# Reading a nanobody interface on a Chloroflexota thioesterase domain

The target is a thioesterase domain-containing protein from Chloroflexota, possibly a single domain of it, and the binder is a nanobody.

Target sequence: MDKWPADLDPKALAQWVERHFDGTLMGLLGMQVIEVSKERAVVELPFHTGITTPSGHVHAGAMVSLADTSATFAAMAVSEPAVPLEEMPVAVSISSQIVGNVQEGTLRSESTVTHPGRTLMAVTTRITADGGKLLALVNSSHYIRPHSGIKEPT

Starting nanobody: QVQLVESGGGSVQAGGSLRLSCAASGSFNSLFAMGWFRQAPGKEREGVAALRLRSELEYYANSVKGRFTVSLDNAKNTVYLQMNSLKPEDTALYYCAARQGGGKKPLEPEDYDYWGQGTQVTVSA

A model of the two together, with the target as the first chain:
Amino acid sequence: MDKWPADLDPKALAQWVERHFDGTLMGLLGMQVIEVSKERAVVELPFHTGITTPSGHVHAGAMVSLADTSATFAAMAVSEPAVPLEEMPVAVSISSQIVGNVQEGTLRSESTVTHPGRTLMAVTTRITADGGKLLALVNSSHYIRPHSGIKEPT
Amino acid sequence: QVQLVESGGGSVQAGGSLRLSCAASGSFNSLFAMGWFRQAPGKEREGVAALRLRSELEYYANSVKGRFTVSLDNAKNTVYLQMNSLKPEDTALYYCAARQGGGKKPLEPEDYDYWGQGTQVTVSA
């Protein structure tokens, strides 16, 4: 059972996280993890027709999946202690405003924790295209599971 | 569209080294990964190594781990395969491939969209 490693630099942590995408939704869609740190998580999704609607534009669900991915890792990077991947933060609400789209290039999702609660974290995510064009703003809340075998004050 | 051109193949004796190059042209910035595959006579094409182009995550077949290294030169849109400690079993036609999207496994030929013509590597005992 793989545990979230302590003391990796942000790029090494991002690569460790991405290594676990094989056989998952993130791997099937083609997400790549660029940075995971206490300051932010950055995940990128190269455009390809497998993430589009019949109109050739990126499916809103692909953008929501991308934002959820980077937001979950942002929440995990801020939380403590290191836990198994099966105990990572769980999204309990996701609200998105899709304001743009693309048919080429790479989507970049950057998530930052805006409220680092012990039980519930609020995360804000921006999805941009190459050159910085805004595609989506996403706000989400993530439930932080109690640590196994350790009793926490409330 | 993407075109892939391999170079650097040749003949070496066992224990030797070669470096393969794969230059990509066309829509490089939308590619998810590039990889190296090989096919020996009478065998199926198999994955050797792959590199995710944005995260730089590397994957290797078990038979080449520790001997082969994949790398990227972004300025030239070129992926390299450094092959050290070569064995006669490494003799094959080596293909560069590229993929736009994700898939189930990083070294599955069916998941790659663009292919080069191949370059021969021959390792004599």

Numbering runs sequentially along each chain, without an antibody scheme. The target's site spans helices (including K11, Q15, E18, R19 and G27), strands (Q32, E44, P46, T106) and loops (D22, G30, H48, G105, D130).

All structures and outcomes here are computed, and none comes from an assay. Each step makes swaps in the running best, initially the starting nanobody, and is compared with it.

## R54S

In the binder's CDR2, R54 forms a salt bridge with target E44, and both packs against target Q32 and makes a backbone hydrogen bond to it. Is R54S favourable or unfavourable for binding?

Prediction: Strongly unfavourable. No reliable pose emerges, probably because serine has neither the reach nor the charge to pair with E44.

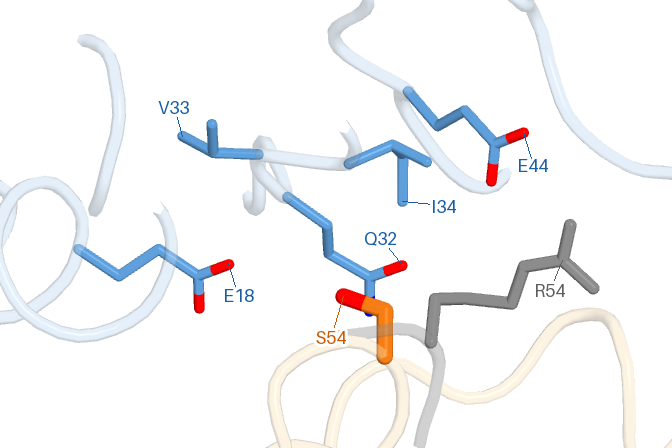
R54S near target Q32 and E44, with the old side chain gray, the new one orange and target residues blue. Each close-up shows one of several predicted models, with close polar atoms joined by dashes; the text goes by what most predictions agree on, which may be fewer bonds.

## L57I

CDR2's L57 rests against Q15, E18 and R19 on a target helix. Up, down or flat: binding after L57I?

Prediction: Down. The model cannot place this variant with confidence. Isoleucine is just as hydrophobic, but branches nearer the backbone and may fit the helix less well.

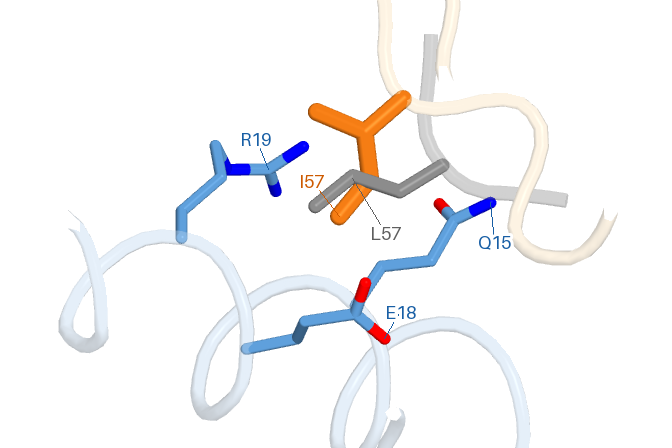
L57I beside target Q15, E18 and R19.

## R52V

CDR2's R52 forms salt bridges with target E18 and D22. Does R52V improve binding?

Prediction: No, it makes binding far worse. The pose becomes uncertain, likely because a short, uncharged valine leaves both acids without their partner.

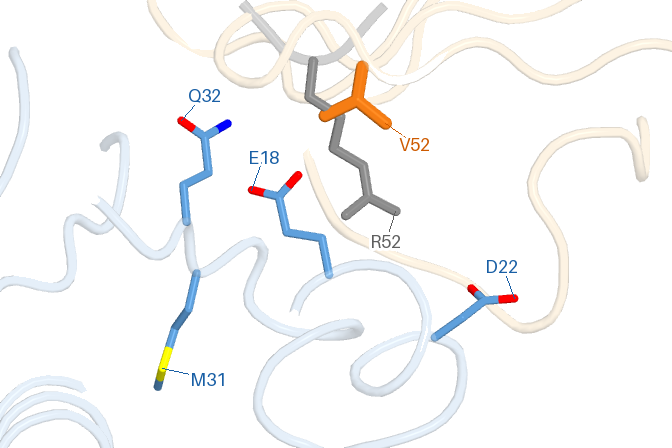
R52V near target E18 and D22.

## F32Y+D111E

The binder's F32, in CDR1, packs against target G30, Q32 and P46, with a backbone hydrogen bond to Q32. CDR3's D111 has no lasting target contact. Imagine a version differing only by F32Y+D111E: how would its affinity compare?

Prediction: Higher, so it becomes the running best. Y32 keeps the contacts except with P46, E111 makes no steady contact, and binder R52 now packs against target Q32. These changes do not clearly explain the gain, and neither swap can be credited alone.

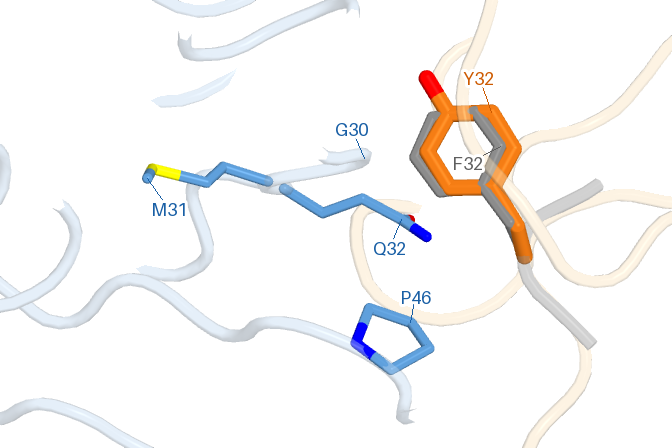
F32Y beside target G30, Q32 and P46.

## S55G

CDR2's S55 hydrogen-bonds to target E18 and Q32, and makes backbone hydrogen bonds to Q15 and Q32. How does S55G stack up against the running best?

Prediction: Far behind it, with no dependable pose. Glycine removes the hydroxyl and adds flexibility, which could undo this bonding network.

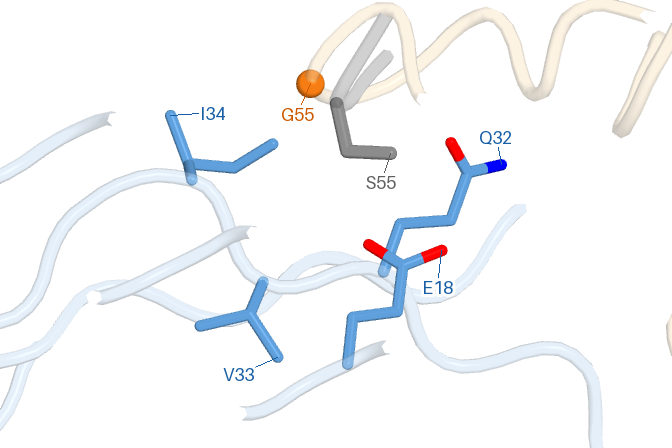
S55G, overlaid on the earlier design's pose, near target E18 and Q32.

## L53I

CDR2's L53 only grazes target Q32. Is L53I a neutral change for binding?

Prediction: Yes, roughly neutral, and the running best stays. I53 grazes the same residue, while binder R52 stops packing against it. So marginal a contact seems to tolerate a similar side chain.

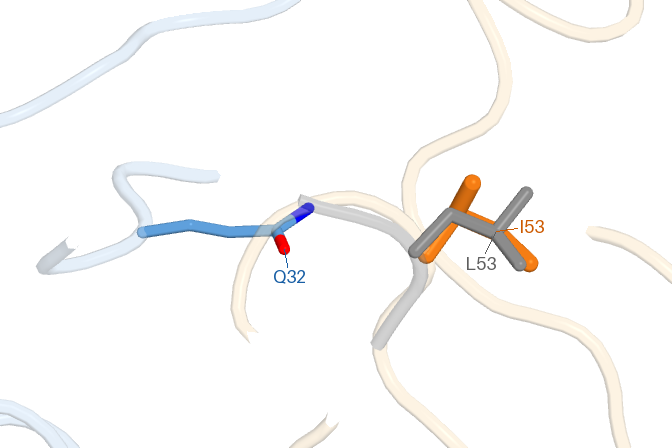
L53I near target Q32.

## Q100V

In CDR3, Q100 brushes target H48. Is Q100V favourable or unfavourable for binding?

Prediction: Favourable, and it joins F32Y+D111E in the running best. V100 packs against H48, although binder R52 loses its packing on target Q32. A compact hydrophobic side chain plausibly suits the histidine ring better than a flexible polar one.

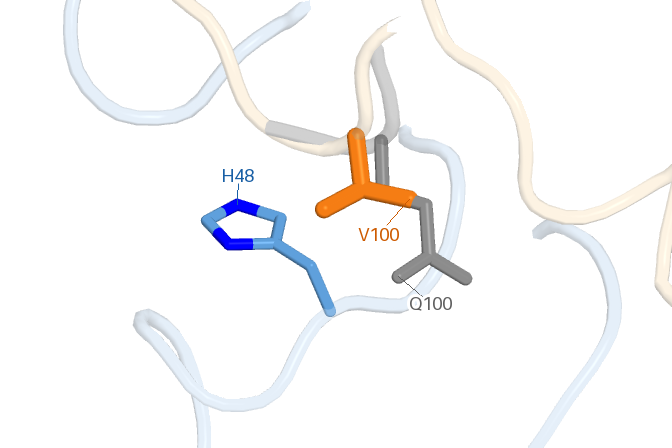
Q100V beside target H48.

## R54Q

Binder R54 retains its contacts with target Q32 and E44, and in the running best also packs against T106. Up, down or flat after R54Q?

Prediction: Sharply down, and no convincing pose is found. Glutamine can donate hydrogen bonds, but apparently that cannot replace arginine's length and charge.

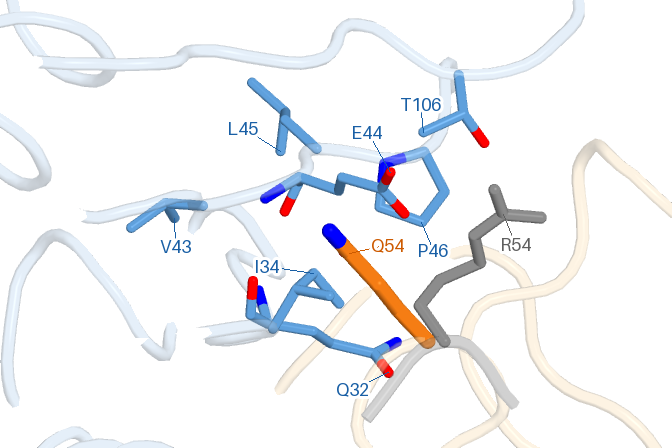
R54Q, overlaid on the earlier design's pose, near target Q32, E44 and T106.

## G101N

CDR3's G101 lightly touches target G30 and H48. Does G101N improve binding?

Prediction: No, it makes binding worse. Yet N101 hydrogen-bonds to H48, and binder N29 gains a hydrogen bond to target D130. The contacts do not explain the loss; perhaps the loop needs glycine's flexibility.

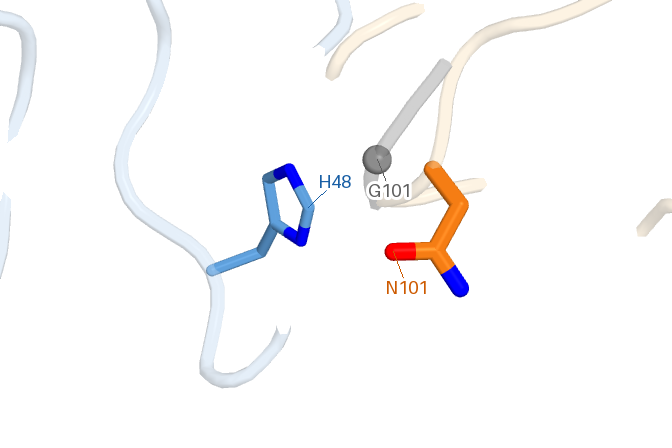
G101N beside target H48.

## R54M+S55N

Binder R54 contacts target Q32, E44 and T106, while S55 bonds to target Q15, E18 and Q32. Imagine a version differing only by R54M+S55N: how would its affinity compare?

Prediction: Much lower, with the pose unresolved. Methionine is long but uncharged, and asparagine is bulkier than serine. Either could be responsible.

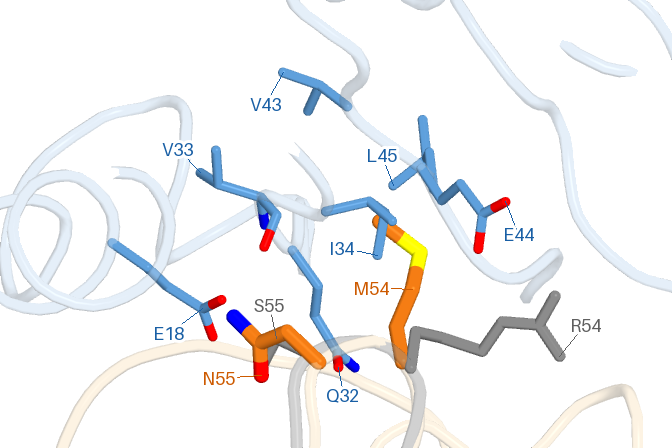
R54M+S55N, overlaid on the earlier design's pose, near target E18, Q32 and E44.

## L53Y+S55R

Binder L53 skims target Q32, and S55 hydrogen-bonds to target Q15, E18 and Q32. How does L53Y+S55R stack up against the running best?

Prediction: Far behind it. The model settles on no trustworthy pose. Two larger side chains may crowd the interface, though their effects cannot be separated.

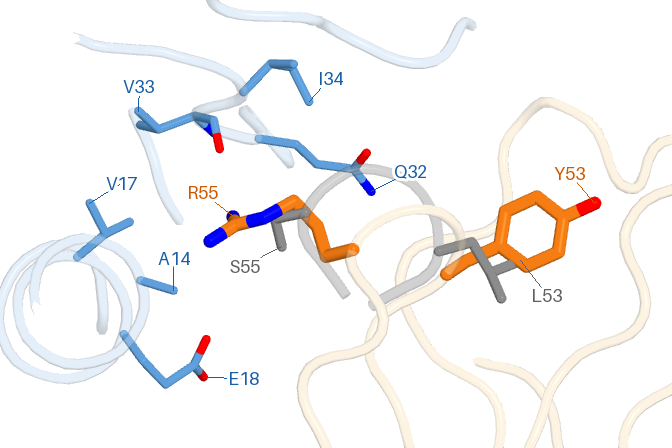
L53Y+S55R near target A14, E18 and Q32.

## N29D+G103N

CDR1's N29 makes a backbone hydrogen bond to target T106, and CDR3's G103 bonds backbone to backbone with target G27. Is N29D+G103N neutral for binding?

Prediction: Yes, about neutral, so it is not carried forward. D29 keeps the T106 bond but brings a negative charge close to target D130, and N103 merely grazes target D22 and G27. Both changes look costly, so the contacts leave the level result unexplained.

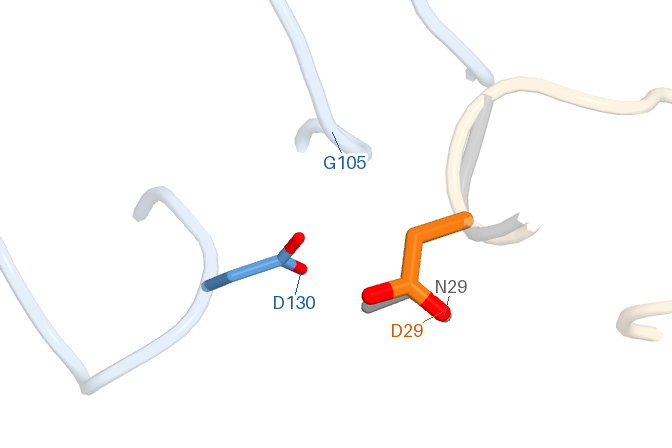
N29D near target G105 and D130.

## R54H

Binder R54 pairs with target E44, packs against Q32 and T106, and makes a backbone bond to Q32. Is R54H favourable or unfavourable for binding?

Prediction: Strongly unfavourable. The pose shifts: H54 packs against target Q32 and I34, and binder Y59 hydrogen-bonds to target D22. Binder N29, S30 and Y32 lose their hydrogen bonds to target T106, G105 and Q32, respectively. Arginine's reach toward E44 may therefore help hold CDR1 in place too.

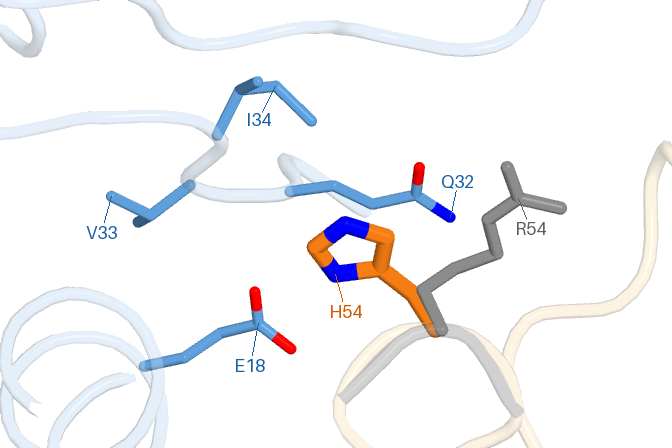
R54H, with the old binder overlaid on the new pose, near target Q32 and I34.

## L53I+S55R

Binder L53 sits at the edge of target Q32, while S55 bonds to target Q15, E18 and Q32. Up, down or flat after L53I+S55R?

Prediction: Sharply down, without a reliable pose. L53I alone is neutral in an earlier design, which points to S55R. Since glycine also fares badly, position 55 seems to need a side chain both small and able to hydrogen-bond.

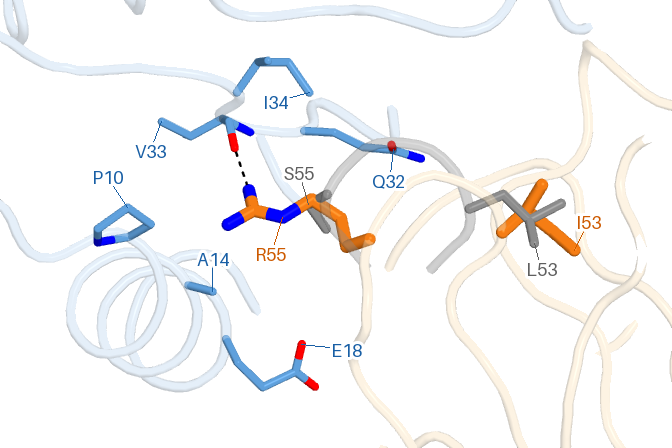
L53I+S55R near target A14, E18 and Q32.

## V100P

Binder V100 packs against target H48. Does V100P improve binding?

Prediction: No, it makes binding worse. P100 only brushes target P46, F47 and H48, although binder K104 gains packing against target L28. Proline is also compact and nonpolar, but its ring constrains the backbone and may prevent valine's closer fit.

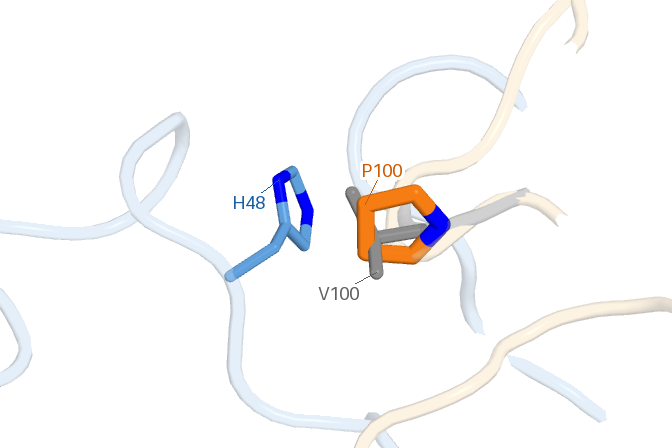
V100P beside target H48.

## S30N

The binder's S30, in CDR1, hydrogen-bonds to the backbone of target G105. Imagine a version differing only by S30N: how would its affinity compare?

Prediction: Lower. N30 makes the same bond, so the contacts offer no explanation. The larger amide may simply fit less comfortably.

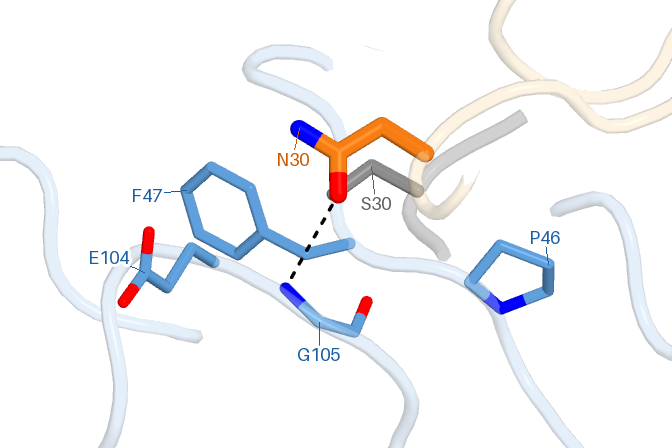
S30N near target E104 and G105.

## N29R

Binder N29 makes a backbone hydrogen bond to target T106. How does N29R stack up against the running best?

Prediction: Ahead of it, and the swap is kept. R29 retains that bond, packs against target G105 and forms a salt bridge with target D130. Binder R54 trades packing on target T106 for packing on E44. The new charge pair probably helps, although the earlier neutral double swap containing N29D cautions against crediting charge alone.

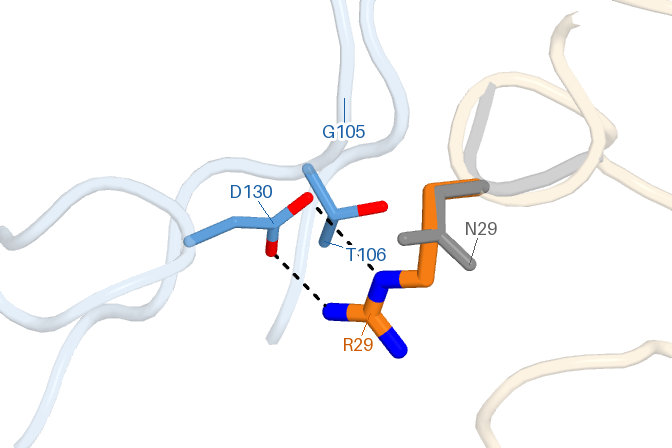
N29R beside target G105, T106 and D130.

## What this target wants from a binder

The best design overall carries N29R+F32Y+Q100V+D111E. It has a confidently modelled interface and is predicted to bind far better than the start.

Final nanobody: QVQLVESGGGSVQAGGSLRLSCAASGSFRSLYAMGWFRQAPGKEREGVAALRLRSELEYYANSVKGRFTVSLDNAKNTVYLQMNSLKPEDTALYYCAARVGGGKKPLEPEEYDYWGQGTQVTVSA

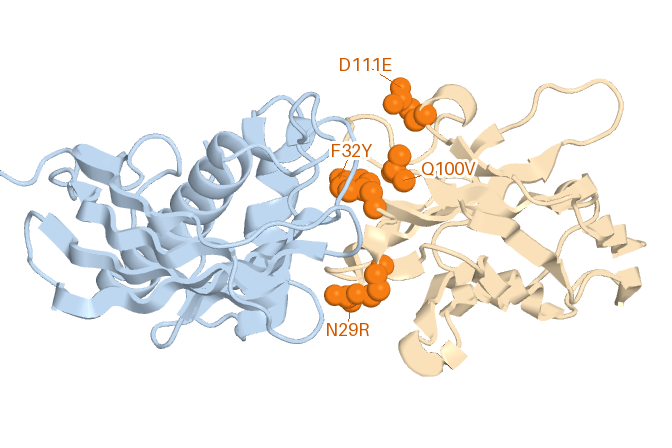
The final complex, with the target pale blue, the binder pale orange and the side chains that differ from the start as orange spheres.

The predictions favour keeping the binder's CDR2 core: R52 for target E18 and D22, R54 against target Q32 and E44, the small hydroxyl of S55 among target Q15, E18 and Q32, and L57 on the helix. Binder E56 pairs with target K11, but is never varied.

Around that core, they favour a long, positive R29 reaching target D130, a small polar S30 at target G105, and a compact hydrophobic V100 against target H48. Aromatic Y32 covers target G30 and Q32, though its benefit is not separated from that of D111E.

They weigh against replacing either CDR2 arginine, shrinking or enlarging S55, and placing isoleucine at binder position 57, proline at 100, or asparagine at 30 or 101. An extra hydrogen bond does not by itself make a better predicted binder.